Designing an antibody against a Ruminococcus phosphopantetheine attachment site

The target is a phosphopantetheine attachment site from Ruminococcus: MNTQLQQEIRQLWCDNLGCPTAEEADNYFVCGGTSISAIRLLSAIRDQLGVTLDYTELFEYQTLEALSRRIAAALTAKEEAV

The starting antibody Fv, numbered sequentially along each chain: VH: QVQLVQSGAEVKKPGSSVKVSCKASGGVSDDLVISWVRQAPGQGLEWMGWIHVIDGITNYAQKFQGRVIITADESSNTAYMELNSLKSEDTAVYYCAKFEEDRDPETGRYFDVILVIWGQGTMVTVSS VL: DIVLTQTPLSLPVSLGDQASISCRSSQSLVDPNGNTNLHWYLQKPGQSPKLLIYKVSNRASGVPDRFSGSGSGTDFTLKISRVEAEDLGVYFCSQNLQPLDFTFGAGTKLELK

All structures and outcomes here are computed predictions, and none has been checked by experiment.

Q: What happens with heavy R103Y and light P32E? Heavy Arg103 has no lasting contact with the target, while light Pro32 rests against target Phe29.

A: The pair gives a predicted gain and becomes the baseline. Light Glu32 hydrogen-bonds to target Gln62, and heavy Tyr103 stays clear. The new bond may help, but neither change is tested alone.

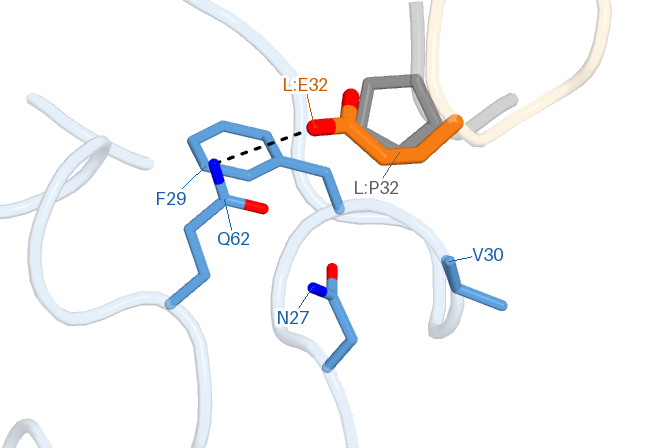
Light P32E near target Phe29 and Gln62, with the old side chain gray, the new one orange and target residues blue. The close-ups each come from a single predicted structure, whose polar contacts are dashed; a bond that most other predictions lack is treated as absent in the text.

Q: What about heavy D55Y, in CDR-H2, where Asp55 hydrogen-bonds to target Ser43?

A: It is predicted to be neutral and is not kept. Tyr55 lies against the target's helical Arg40 and Ser43, and its backbone bonds to Arg46. The added packing may simply offset the lost serine bond.

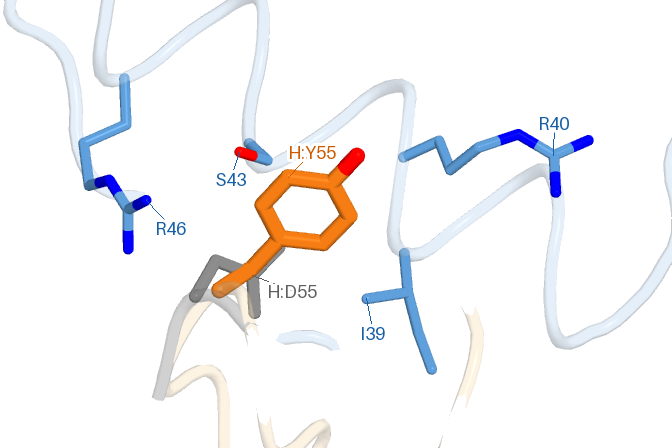
Heavy D55Y beside target Arg40, Ser43 and Arg46.

Q: And heavy D55Y together with heavy Y110I, light N33S and light Q98L? Heavy Asp55 bonds to target Ser43, heavy Tyr110 grazes Thr34, light Asn33 bonds to the Phe29 backbone, and light Gln98 contacts Phe59.

A: This set is predicted to be advantageous, and all four carry forward. Heavy Tyr55 repeats its previous contacts, heavy Ile110 still grazes Thr34, and light Ser33 preserves the backbone bond. Light Leu98 loses steady contact, and heavy Val33 leaves target Ile36. Since D55Y alone is neutral, the other changes probably contribute, though the contacts do not show how.

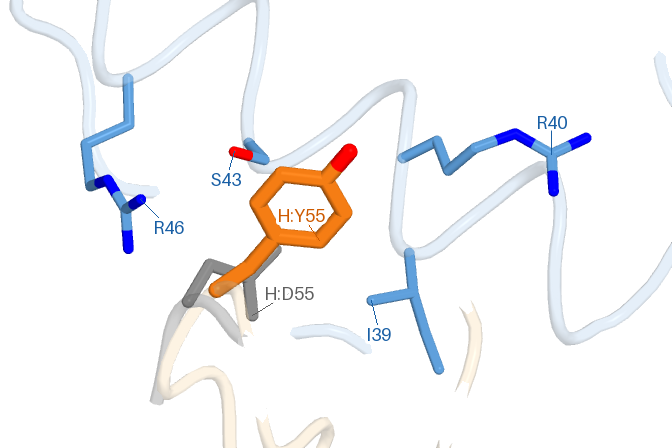
Heavy D55Y with target Ile39, Arg40, Ser43 and Arg46.

Q: How does heavy Y55Q fare? Tyr55 lies against target Arg40 and Ser43, with a backbone bond to Arg46.

A: The result is a predicted loss. Gln55 touches Ile39 and hydrogen-bonds to Ser43, but gives up Arg40 and Arg46. That may be the cost, although aspartate earlier matched tyrosine with only a Ser43 bond, so the explanation is incomplete.

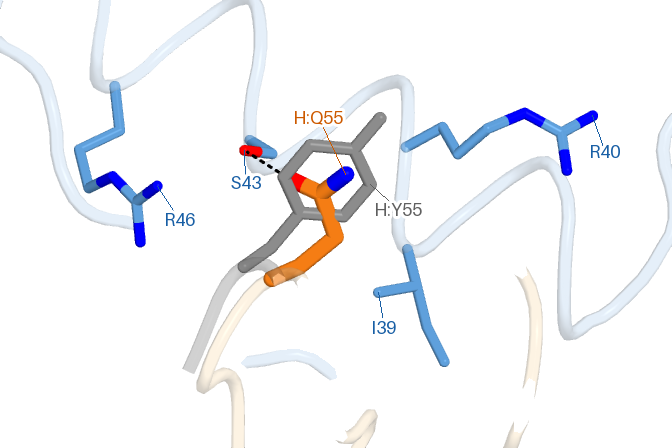
Heavy Y55Q among target Ile39, Arg40, Ser43 and Arg46.

Q: What does light E32L do? In the baseline, this CDR-L1 glutamate only brushes target Asn27, Val30 and Gln62.

A: It is predicted to be tolerated, without benefit, so the baseline stands. Leu32 skims Asn27 and Gln62. Heavy Val33 and Ile110 gain packing on target Ile36 and Thr34, while heavy Asp112 loses some contact with Ser35. Light position 32 seems too peripheral for its charge to matter much.

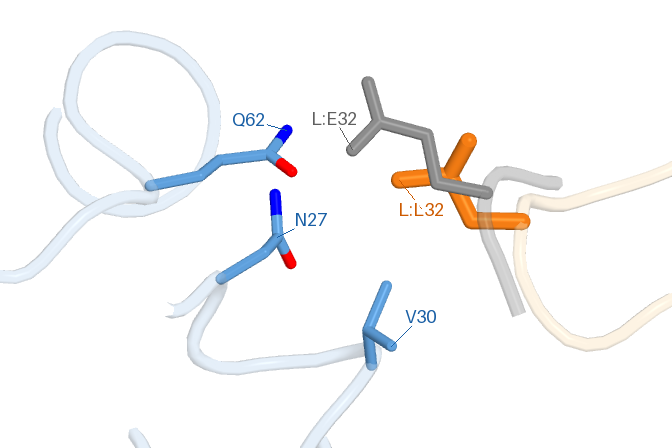
Light E32L near target Asn27, Val30 and Gln62.

Q: What follows from heavy I114G, at a CDR-H3 residue with no steady target contact?

A: A predicted gain follows, and Gly114 joins the baseline. It makes no contact either, but heavy Val33 now meets target Ile36 and heavy Ile110 meets Thr34. Glycine may let the loop settle differently. The same contacts appear in the neutral E32L trial, however, so they cannot fully explain the gain.

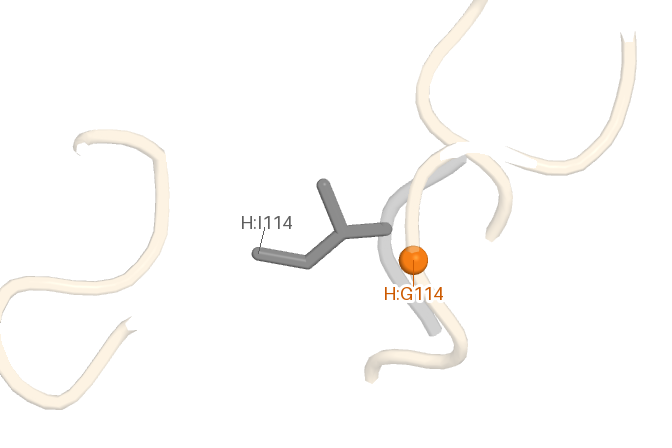
Heavy I114G, with no target residue close enough to draw.

Q: What if heavy F99Y is paired with light L100Y? Heavy Phe99 sits against target Ser35 and Ile36, and light Leu100 against Ser35, Ile39 and Tyr55.

A: The pair is predicted to be severely damaging. Heavy Tyr99 keeps both partners, but light Tyr100 trades all three for Thr56. Light Leu98, which had settled against target Phe59, loses it, and heavy Ile110 leaves Thr34. The ring may be too bulky for the leucine's niche, though heavy Tyr99's added hydroxyl could also be responsible.

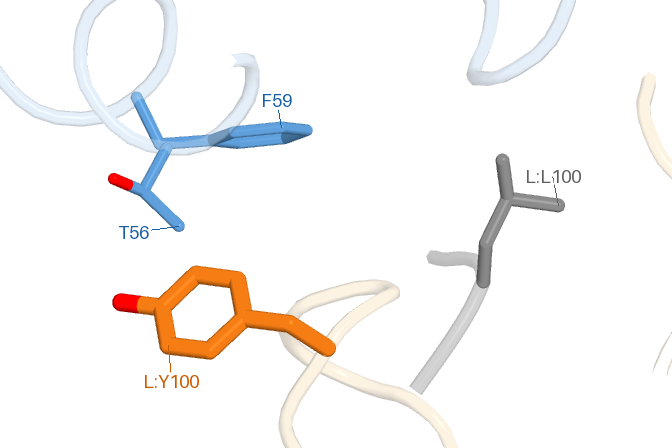
Light L100Y near target Thr56 and Phe59, with the old binder laid onto the new pose.

Q: How about heavy Y55L with light E32F? Heavy Tyr55 engages target Arg40, Ser43 and Arg46, while light Glu32 skims Asn27, Val30 and Gln62.

A: The prediction hardly moves, and neither is kept. Heavy Leu55 covers Ile39, Arg40 and Ser43, and light Phe32 leans on Gln62. A nonaromatic hydrophobic side chain apparently can serve against this helix too.

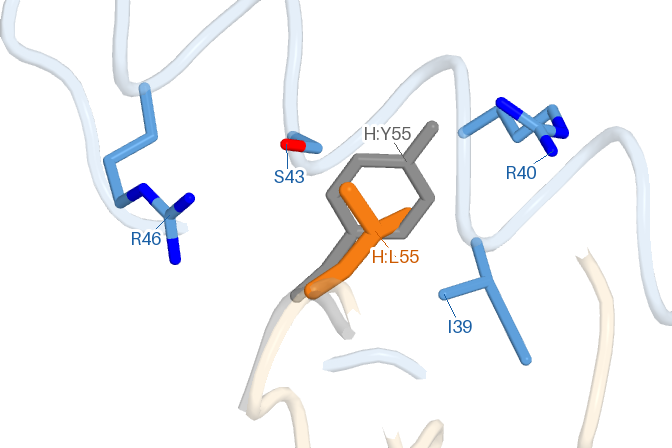
Heavy Y55L beside target Ile39, Arg40, Ser43 and Arg46.

Q: What comes of heavy Y55E and I57Q with light L98A and P99I? Heavy Tyr55 engages target Arg40, Ser43 and Arg46, and heavy Ile57 covers Ile39, Leu42 and Ser43. Light Leu98 touches Phe59, and light Pro99 touches Ser35 and Phe59.

A: Together they bring a predicted loss. Both new heavy residues hydrogen-bond to Ser43, but the Arg40 and Leu42 packing goes, and heavy Glu55 sits near target Asp47. Light Ala98 scarcely reaches Phe59, while light Ile99 adds Phe29. Charge repulsion and thinner hydrophobic cover are plausible causes, but neither is isolated.

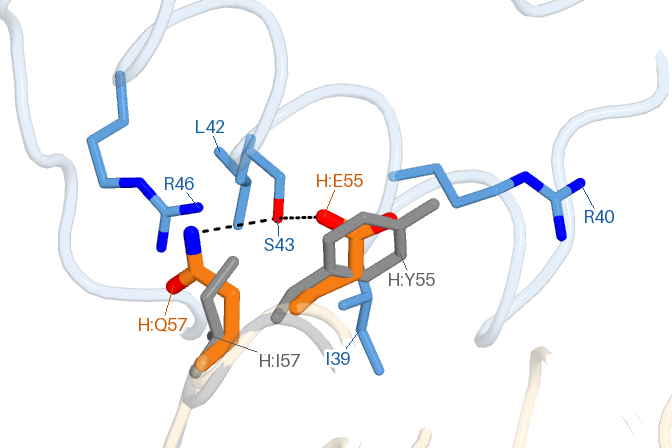
Heavy Y55E and I57Q with target Ile39, Arg40, Leu42, Ser43 and Arg46.

Q: What about light E32D, shortening the glutamate that brushes target Asn27, Val30 and Gln62?

A: No real change is predicted, and glutamate stays. Asp32 makes only glancing contact with Val30 and Gln62, so side-chain length seems unimportant here.

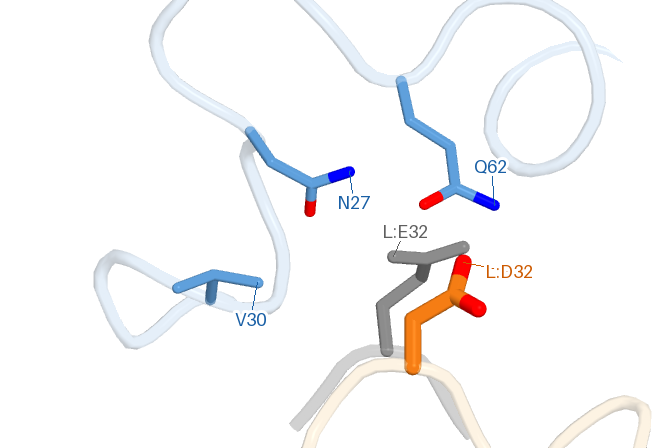
Light E32D near target Asn27, Val30 and Gln62.

Q: How do heavy H52M, I110T and D112H fare with light P99Q? Heavy His52 touches target Ile39, heavy Ile110 touches Thr34, and heavy Asp112 hydrogen-bonds to Ser35. Light Pro99 rests on Ser35 and Phe59.

A: The predicted loss is large. Each new residue keeps its predecessor's partners, and heavy His112 even adds contact with Ser35. Elsewhere, though, heavy Phe99 loses Ser35 and Ile36, and heavy Val33 loses Ile36. Uncovering that hydrophobic target residue may be the cost, though no single change can be blamed.

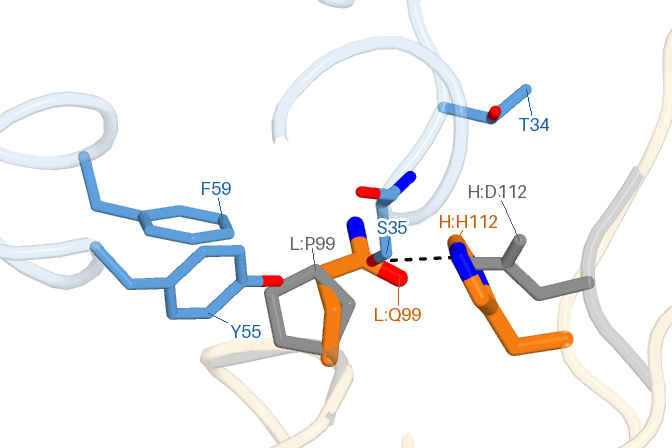
Light P99Q and heavy D112H with target Thr34, Ser35, Tyr55 and Phe59.

Q: And heavy F99L and D112E with light S33V and L100N? Heavy Phe99 covers target Ser35 and Ile36, and heavy Asp112 bonds to Ser35. Light Ser33 bonds to the Phe29 backbone, and light Leu100 contacts Ser35, Ile39 and Tyr55.

A: This combination is predicted to be damaging. Heavy Leu99 keeps only Ile36, while heavy Glu112 retains its bond. Light Val33 swaps its bond for packing on Phe29 and Val30. Light Asn100 moves to Thr56, as tyrosine did, and light Leu98 again loses Phe59. Leucine's fit at light 100 may therefore matter, although both replacements come alongside a change to heavy Phe99.

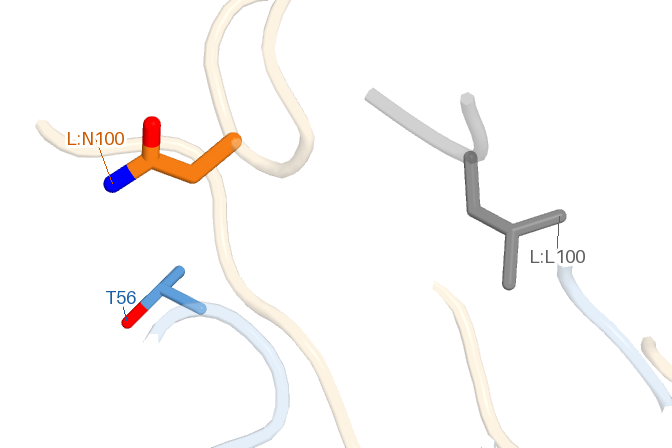
Light L100N near target Thr56, with the old binder laid onto the new pose.

Q: What happens with light E32S, again at the glutamate skimming target Asn27, Val30 and Gln62?

A: It is predicted to be neutral and is left out. Ser32 hydrogen-bonds to Gln62, but an edge bond like this probably gains little over bonding to water.

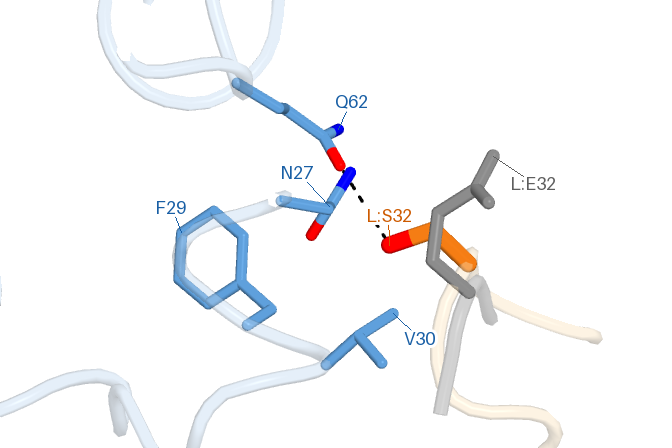
Light E32S near target Asn27, Phe29, Val30 and Gln62.

Q: What about light N37F and F102Y, in CDR-L1 and CDR-L3, where neither residue steadily touches the target?

A: They are predicted to be tolerated, with no gain, and the baseline holds. Neither new ring makes steady contact. The antibody gains contacts with target Tyr55 and Thr56 but sheds some with Thr34, Ser35 and Ile36, perhaps an even trade.

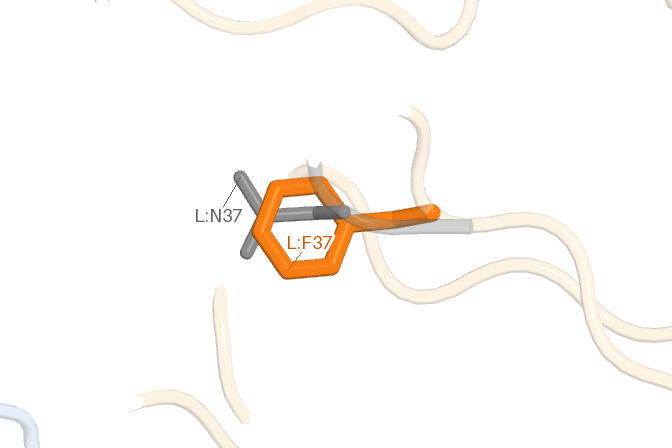
Light N37F, with no target residue close enough to draw.

Q: What does light D101H do, where the CDR-L3 aspartate grazes target Thr56?

A: It yields a predicted gain and is kept. His101 lightly touches both Tyr55 and Thr56 on the target. Removing a negative charge may suit this patch, but such faint contacts leave the reason uncertain.

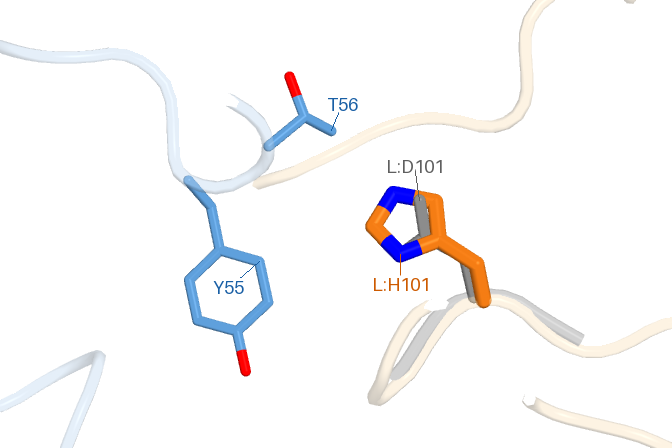
Light D101H beside target Tyr55 and Thr56.

The best design carries heavy D55Y, R103Y, Y110I and I114G with light P32E, N33S, Q98L and D101H. It shows a large predicted gain over the start, with a confidently modelled interface.

Its sequence is: VH: QVQLVQSGAEVKKPGSSVKVSCKASGGVSDDLVISWVRQAPGQGLEWMGWIHVIYGITNYAQKFQGRVIITADESSNTAYMELNSLKSEDTAVYYCAKFEEDYDPETGRIFDVGLVIWGQGTMVTVSS VL: DIVLTQTPLSLPVSLGDQASISCRSSQSLVDESGNTNLHWYLQKPGQSPKLLIYKVSNRASGVPDRFSGSGSGTDFTLKISRVEAEDLGVYFCSQNLLPLHFTFGAGTKLELK

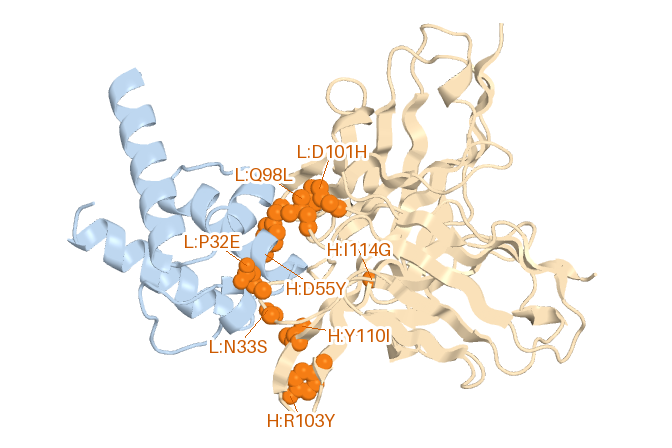
The final complex, with the target pale blue, the binder pale orange and side chains that differ from the start as orange spheres.

For this target, the predictions favor hydrophobic and aromatic cover over the helix running from Ser35 to Ser43. Heavy Val33, Trp50, His52, Ile57 and Phe99 supply it, with tyrosine or perhaps leucine at heavy 55. Light Leu100 bridges target Ser35, Ile39 and Tyr55, while light Leu98 and Pro99 cover Phe59.

Polar contacts complete the modelled interface. Acidic heavy Asp31, Glu101 and Asp112 pair with target Arg40, Thr34 and Ser35 respectively, and light Ser33 bonds to the Phe29 backbone. Glycine at heavy 114 and histidine at light 101 are favored despite little direct contact, while light 32 accepts varied side chains.

The predictions argue against glutamine at heavy 55. Less certainly, since these changes come in groups, they disfavor glutamate there, replacing light Leu100, and loosening heavy Phe99's hold on target Ser35 and Ile36.